Minibinder variants against an Ermolyevavirinae nucleoside 2-deoxyribosyltransferase

The starting design is a 94-residue helical minibinder that rests mainly its first two helices on a helical face of the target, nucleoside 2-deoxyribosyltransferase from Ermolyevavirinae.

Target sequence: MKNQIYLAGDMLNRGAQLQRAEEKRDLLNLGYELYVPQDNKDINDKENLNSNDGLAEKIVRADTNGIVNSDIVVMEAREAALGTCIELGQIKGMKDVAKTVLSMLESGCSLKEVIHNMEQIRDKLVLVHNSDIRRAGNPTETGDRRSYAPHQYMYGVVLDVTNGHGYYDWNEVTYILDRGV

Starting design: SYWNVEDDDAGGALRTMALLLLVLIRTDAVSQEDVSDIMRFVFGEPIPPDLAARALAEVRRFRARHGKDASFKRYLRLGMRVIRLYQAYKRRQQ

This is the structural model for those sequences.
């Protein structure tokens, strides 16, 4: 029975791309099946641009499923690799929820108590904002002259945890909290 | 709700289902109410009794075959069977 490895790491430069290729070869030679996020044809197929609305969300869902379905995660986690660092945080969250639920079970908590705990986690209000002055109200240029673009994976996670809202303006945050939710 | 019917790649919902089914099977009793509670949490809507009864049958067969200590991969497969029962039910409603 082959174990599947989720192979994570940035592809931001030539060296990183070569490192990932070497890792892929070595792990395949050890007999593992791999999920390699960069090889996902359904998400990286640019032939149908209109069908790729919500691409950030699609990437996050596919890679999260890859993590869930893999037995092992092998990761190069450098602070410059924002997407990989977010994946590491997702894995910590998955482990923390599992640990909490199993601890509750060992303590004799009922199924209803576990579900209640999970409802509190699911329903946590997450208000993400971004005050970068390049983001809003500023002219932008294209190509190499462009001064700002959010990281695709990060934005996909922001969309997910805010139930599709994305970034809030700071005034929205204070308005929501002042009224109570 | 947590579950998106149109999204076959919703690993979060599958993982959540598998975890809650694990908790259920490790208890001393497995009831239709418990299965219904899990399904309602995952799918975001009340679960008809006949659908909950079919899911309960799957859970009881799983526990009889594998006991309380099955690997998490087996719970993921059980979770997918329950999700498929729900999906088939929803198709019949159309």
């Amino acid at each position: 029975m082959k174990n599947q490895i989720y192979l994570a790491g940035d592809m931001l430069n030539r060296g990183a791309q070569l490192q990932r290729a070497e890792e892929k070869r070595d792990l395949l030679n050890l007999g593992y099946e791999l999920y390699v996020p960069q090889d996902n044809k359904d998400i990286n197929d640019k032939e149908n641009l209109n069908s790729n609305d919500g691409l950030a969300e699609k990437i996050v869902r596919a890679d999260t499923n890859g993590i869930v379905n893999s037995d092992i995660v092998v990761m190069e986690a450098r602070e410059a690799a924002l997407g990989t660092c977010i994946e590491l945080g997702q894995i910590k969250g998955m482990k923390d929820v599992a640990k909490t639920v199993l601890s509750m079970l060992e303590s004799g908590c009922s199924l209803k108590e576990v579900i209640h705990n999970m409802e509190q986690i699911r329903d946590k209000l997450v208000l993400v904002h971004n005050s970068d002055i390049r983001r809003a109200g500023n002219p932008t240029e294209t190509g190499d002259r462009r001064s700002y673009a959010p990281h695709q994976y990060m934005y996909g996670v922001v969309l997910d945890v805010t139930n599709g809202h994305g970034y809030y303006d700071w005034n929205e945050v204070t308005y929501i909290l002042d009224r109570g939710v | 709700s947590y579950w998106n019917v149109e999204d076959d790649d919703a690993g979060g919902a599958l993982r959540t289902m598998a975890l809650l089914l694990l908790v259920l099977i490790r208890t001393d009793a497995v009831s239709q109410e418990d299965v219904s509670d899990i399904m309602r949490f995952v799918f975001g809507e009340p679960i008809p009794p006949d659908l909950a009864a079919r899911a309960l049958a799957e859970v009881r067969r799983f526990r009889a075959r594998h006991g309380k200590d099955a690997s998490f991969k087996r719970y993921l497969r059980l979770g997918m069977r329950v999700i498929r029962l729900y999906q088939a039910y929803k198709r019949r409603q159309q």

On binder helix 1, R15 lies against target V68 and M94, while L19, L20, V23 and R26 meet target V101, M118, L111 and L105, respectively. On helix 2, D34 and I38 touch target L111, and F41 sits among target I115, M118, E119 and R122. Salt bridges link binder D7 to target R61, binder E33 and D37 to target K112, and binder K73 to target D71. All structures and effects on binding here are computed, not measured.

T16V, in helix 1, underperforms the starting design in silico. Threonine only grazes target M118, whereas valine packs against it. That closer contact does not explain the result, and T16 stays.

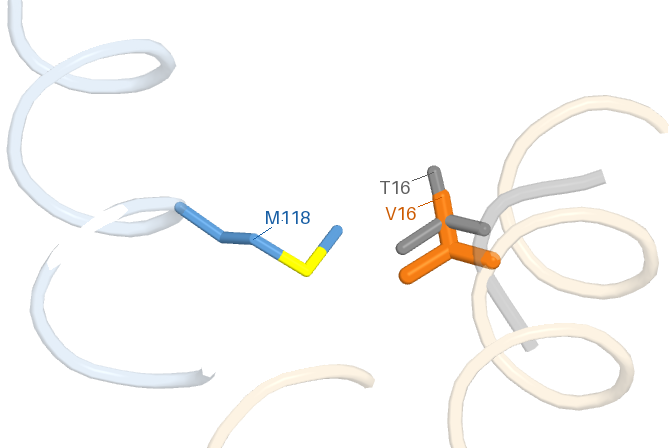
T16V beside target M118, with the old side chain gray, the new one orange and the target blue. These views use one predicted model apiece and draw its polar contacts as dashes; only those that persist from model to model count as bonds in the text.

L24A, also in helix 1, is computed to be favorable and becomes the running best. Both side chains only brush target L111, but binder A29 now packs there, and binder V23 takes over from R26 against target L105. The smaller residue may let its neighbors settle closer.

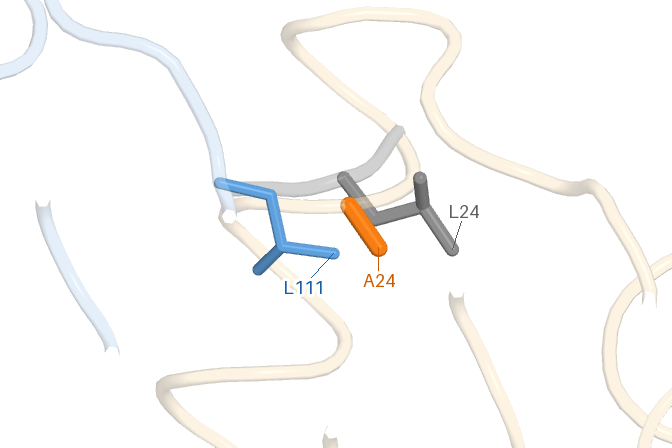
L24A beside target L111.

With G12S and F41I, predicted binding is weaker, and neither is kept. Serine loses glycine's faint contact with target T64 and N65. Isoleucine holds target I115 but gives up M118, E119 and R122. The lost reach is a plausible cause, though the replacements are not separated.

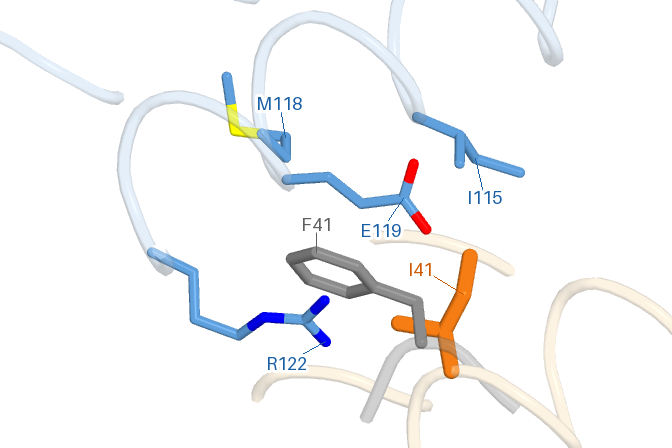
F41I among target I115, M118, E119 and R122.

T16A with K90R leaves predicted binding about the same and is not carried forward. Alanine skims target M118 as threonine does, and position 90 in helix 4 has no lasting target contact either way. The threonine hydroxyl therefore seems dispensable.

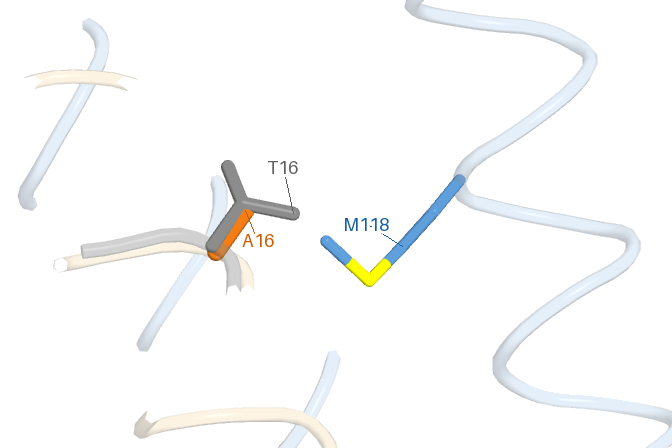
T16A beside target M118.

The mutant carrying D34E and I38Q is expected to be a far weaker binder and is dropped. Both original helix 2 residues lie against target L111, and the mutant cannot be placed reliably. A polar glutamine may suit that hydrophobic surface poorly, but the longer acid could also contribute.

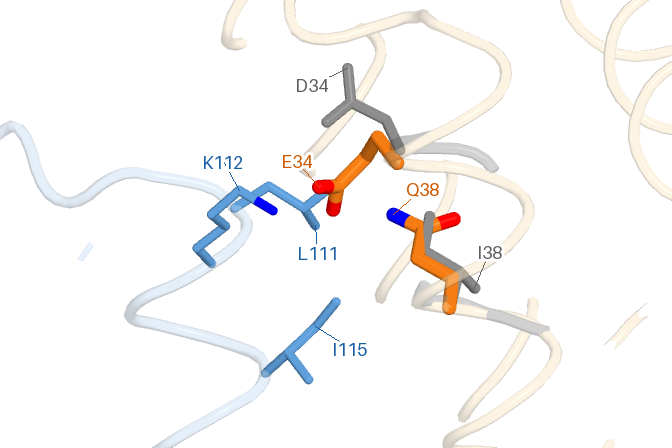
D34E and I38Q, laid onto the earlier design's pose, with target L111, K112 and I115.

D8E with A10D outperforms the running best in silico, and both are carried forward. In the loop before helix 1, position 8 has no consistent partner before or after, while position 10 trades a glancing contact with target N65 for packing against R61. An acid near that arginine may help. Binder R15 also gains a hydrogen bond to the target M94 backbone, while binder G11 loses its backbone bond to target N65.

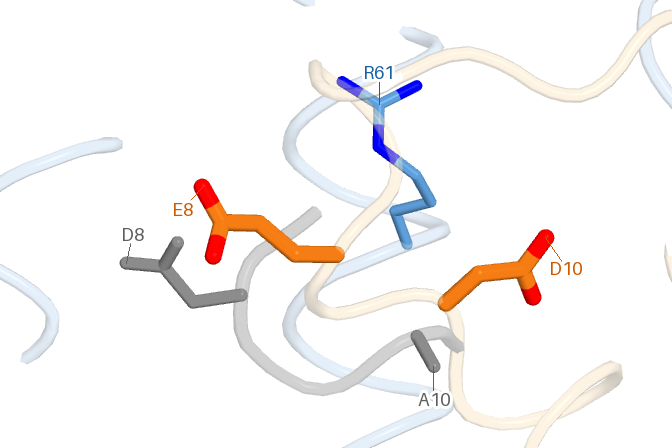
A10D and D8E with target R61.

F41W is computed to be strongly unfavorable, so F41 stays. Phenylalanine fits against target I115, M118, E119 and R122, whereas tryptophan yields no dependable binding arrangement. The site may lack room for the larger ring system.

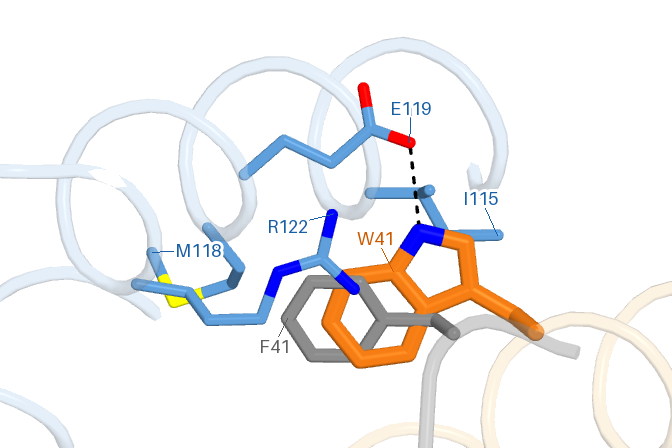
F41W among target I115, M118, E119 and R122.

L20Y makes predicted binding far weaker and is set aside. The helix 1 leucine rests on target I115 and M118, and with tyrosine the binder's placement becomes uncertain. A bulky ring bearing a hydroxyl probably fits this nonpolar patch badly.

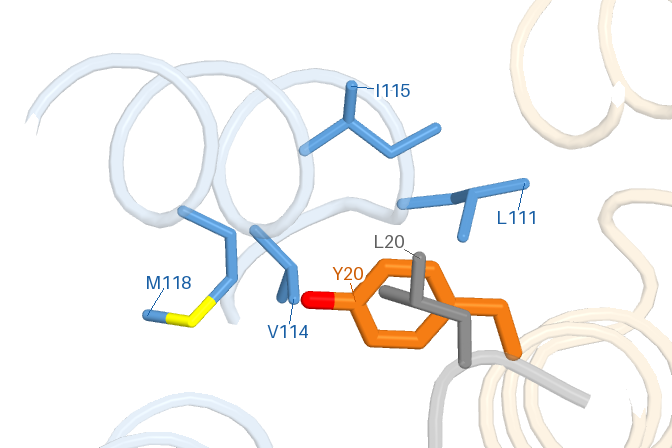
L20Y with target L111, V114, I115 and M118.

K73V, in helix 4, underperforms in silico and is not kept. Valine cannot replace the lysine's salt bridge to target D71 and finds no stable contact of its own. The missing charge pair is the likely cost, although contacts also change along helix 1.

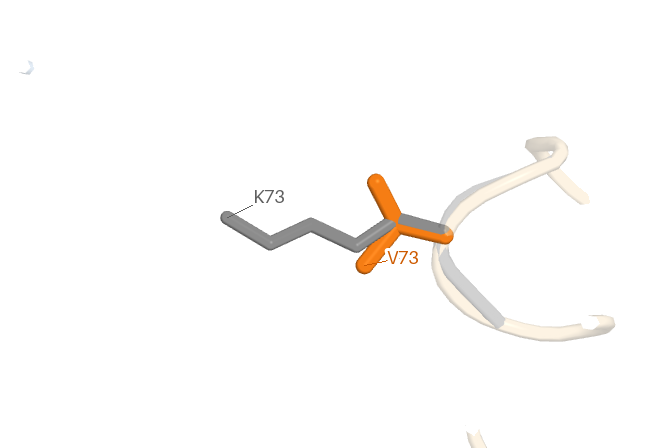
K73V, with the old binder laid onto the new pose and no target residue near enough to draw.

G11I with L20Y is expected to give a much weaker binder, and the running best stands. Glycine lies lightly against target R61, T64, N65 and V68, leucine covers target I115 and M118, and the mutant has no trustworthy pose. Since L20Y alone does similar damage, the effect of G11I cannot be read.

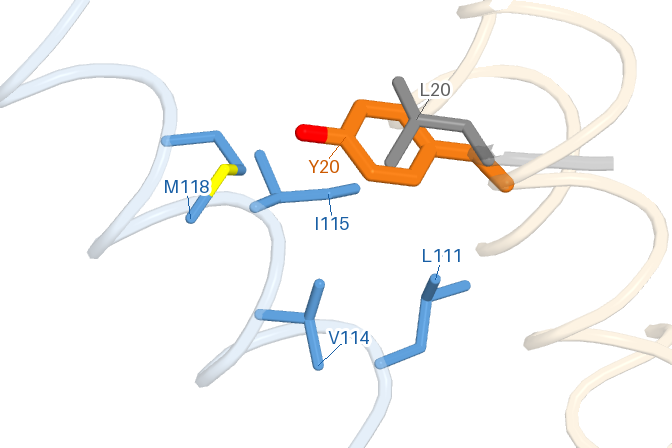
L20Y in the double mutant, with target L111, V114, I115 and M118.

K73R is computed to be neutral, and lysine is retained. Arginine preserves the salt bridge to target D71 and adds a hydrogen bond to target N3. Taken with K73V, this suggests that positive charge matters more than which residue supplies it.

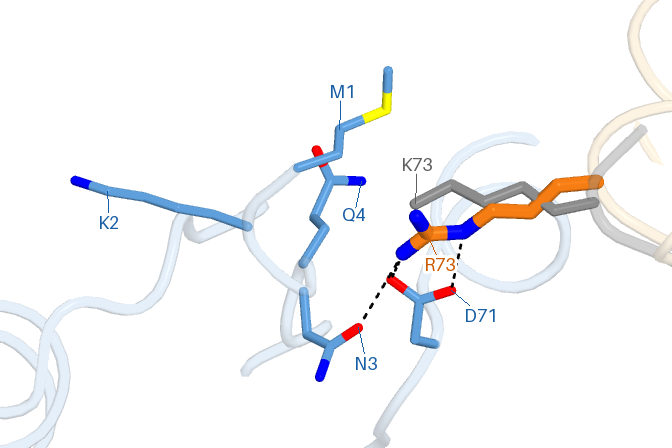
K73R with target M1, K2, N3, Q4 and D71.

F41E underperforms by a wide margin in silico and is discarded. Glutamate still touches target I115 and forms a salt bridge with R122, but it leaves M118 and brings its charge close to E119. The pose shifts, and binder L20 also loses target M118. The new ion pair apparently cannot offset repulsion and lost hydrophobic cover.

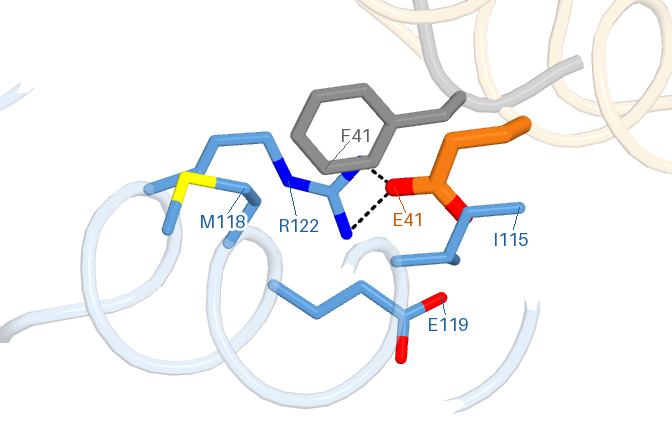
F41E among target I115, M118, E119 and R122.

For A24W with F41V, predicted binding is far weaker, and neither is retained. Alanine sits at the edge of target L111 and phenylalanine spans the site from target I115 to R122, but the mutant cannot be positioned with confidence. Valine may be too short, tryptophan too large, or both.

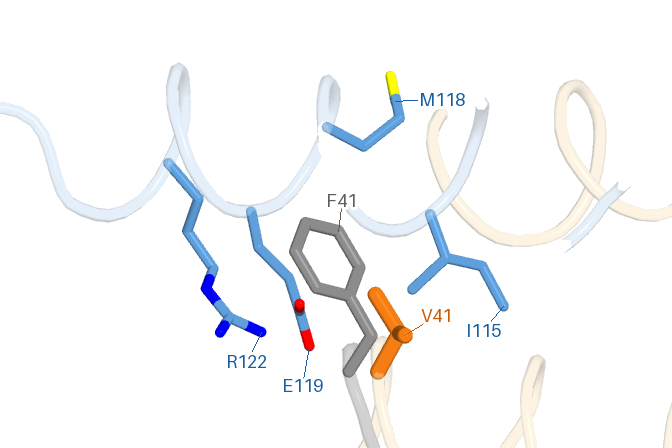
F41V among target I115, M118, E119 and R122.

D10Y with L22I performs on a par with the running best in silico and is not adopted. Tyrosine leaves target R61 to pack against N65 and hydrogen-bond to N69, while position 22 stays marginal to target L105. Binder Y2 gains target R122, but binder L19 and V23 lose target V101 and L105, so gains and losses may cancel.

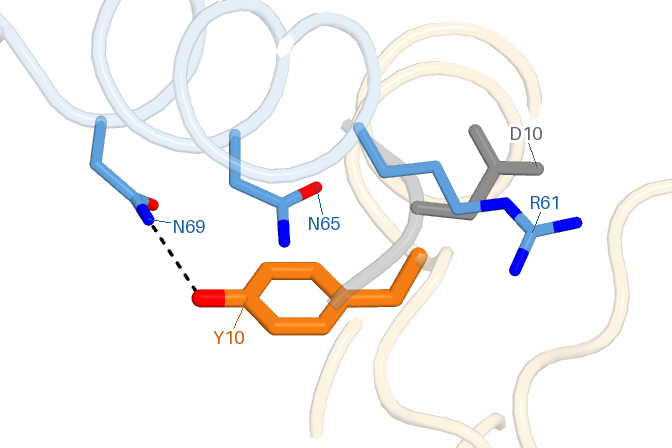
D10Y with target R61, N65 and N69.

L19P with L22F is computed to be unfavorable and is left behind. Proline loses the leucine's packing against target V101, phenylalanine still scarcely reaches target L105, and the binder shifts. Proline lacks a backbone amide hydrogen and may distort helix 1, though its share of the effect is not isolated.

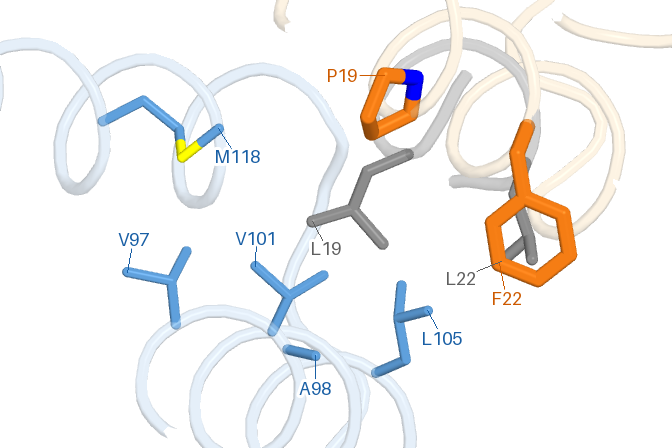
L19P and L22F with target V97, A98, V101, L105 and M118.

R15F with M80R gives stronger predicted binding and becomes the running best. Phenylalanine keeps the packing against target V68 and M94 without arginine's hydrogen bond to the M94 backbone. In helix 4, R80 hydrogen-bonds to target N69, where methionine has no regular partner. Binder Y2 and W3 also reach target R122, and binder E8 meets target K58. The nonpolar ring, the new polar link or both may be responsible.

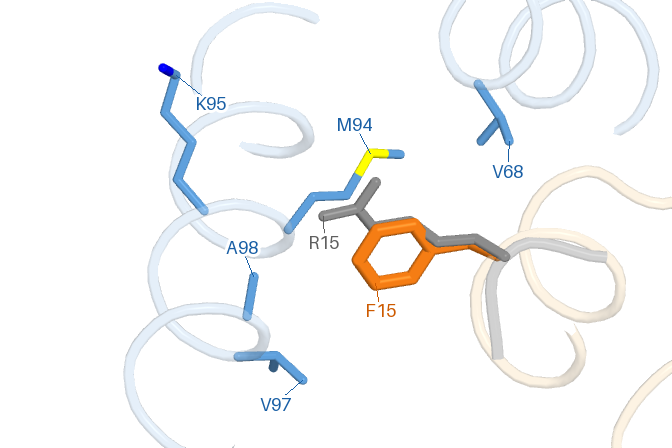
R15F with target V68, M94, K95, V97 and A98.

D9K with R26A makes little difference to predicted binding and is not kept. In the loop, lysine packs against target A62, where aspartate only skirts target R61 and N65. Position 26 is by now peripheral, just grazing target L105 with either side chain, which may explain its tolerance.

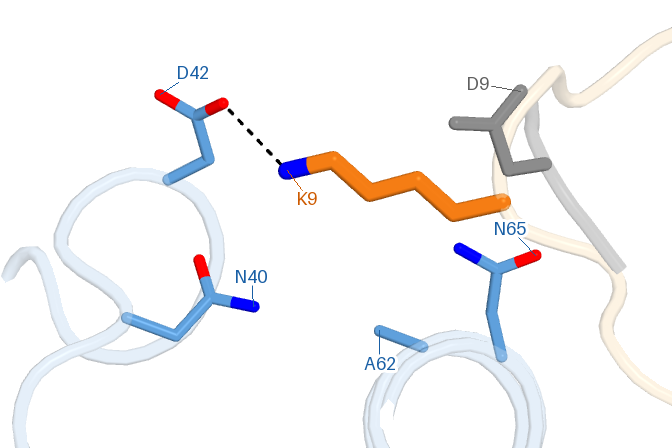
D9K with target N40, D42, A62 and N65.

Y2A roughly matches the running best in silico, and tyrosine stays. Alanine gives up most of this loop residue's packing against target R122, so that contact appears to contribute little.

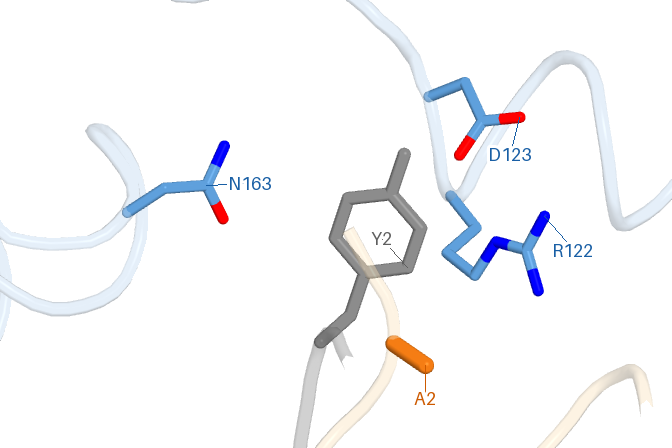
Y2A with target R122, D123 and N163.

The highest-ranked design carries D8E, A10D, R15F, L24A and M80R. It is expected to be a far stronger binder than the starting design, and its interface is predicted with confidence.

Final design: SYWNVEDEDDGGALFTMALLLLVAIRTDAVSQEDVSDIMRFVFGEPIPPDLAARALAEVRRFRARHGKDASFKRYLRLGRRVIRLYQAYKRRQQ

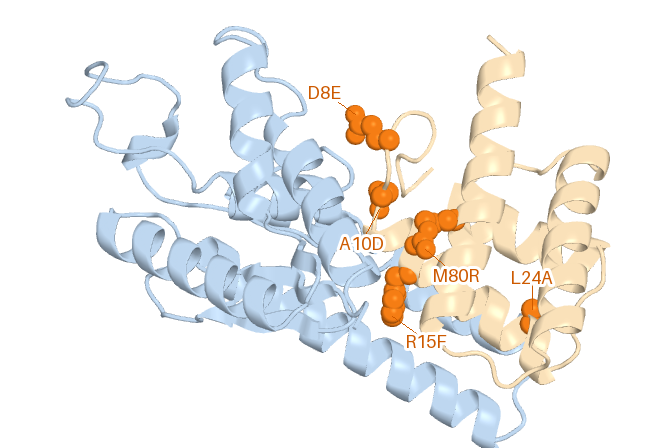
The final complex, with the target pale blue, the binder pale orange and side chains that differ from the start as orange spheres.

The predictions favor a closely fitted hydrophobic center. Binder F41 covers target I115, M118, E119 and R122, and every mutant with a smaller, larger or acidic residue there ranks lower. Around it, they favor leucine at binder position 20 against target I115 and M118 and, on evidence from paired replacements, L19 against target V101 and I38 against target L111. At binder position 24, small alanine is preferred to leucine.

At the rim, the predictions favor lysine or arginine at binder position 73, facing target D71. They also favor binder E8 with D10 near target R61, and binder F15 on target V68 and M94 together with R80 at target N69, each supported only as a pair. Binder positions 2, 9, 26 and 90 appear tolerant. The changes to avoid are tyrosine at 20, valine at 16 or 73, replacing F41 and, probably, proline at 19 or a polar residue at 38.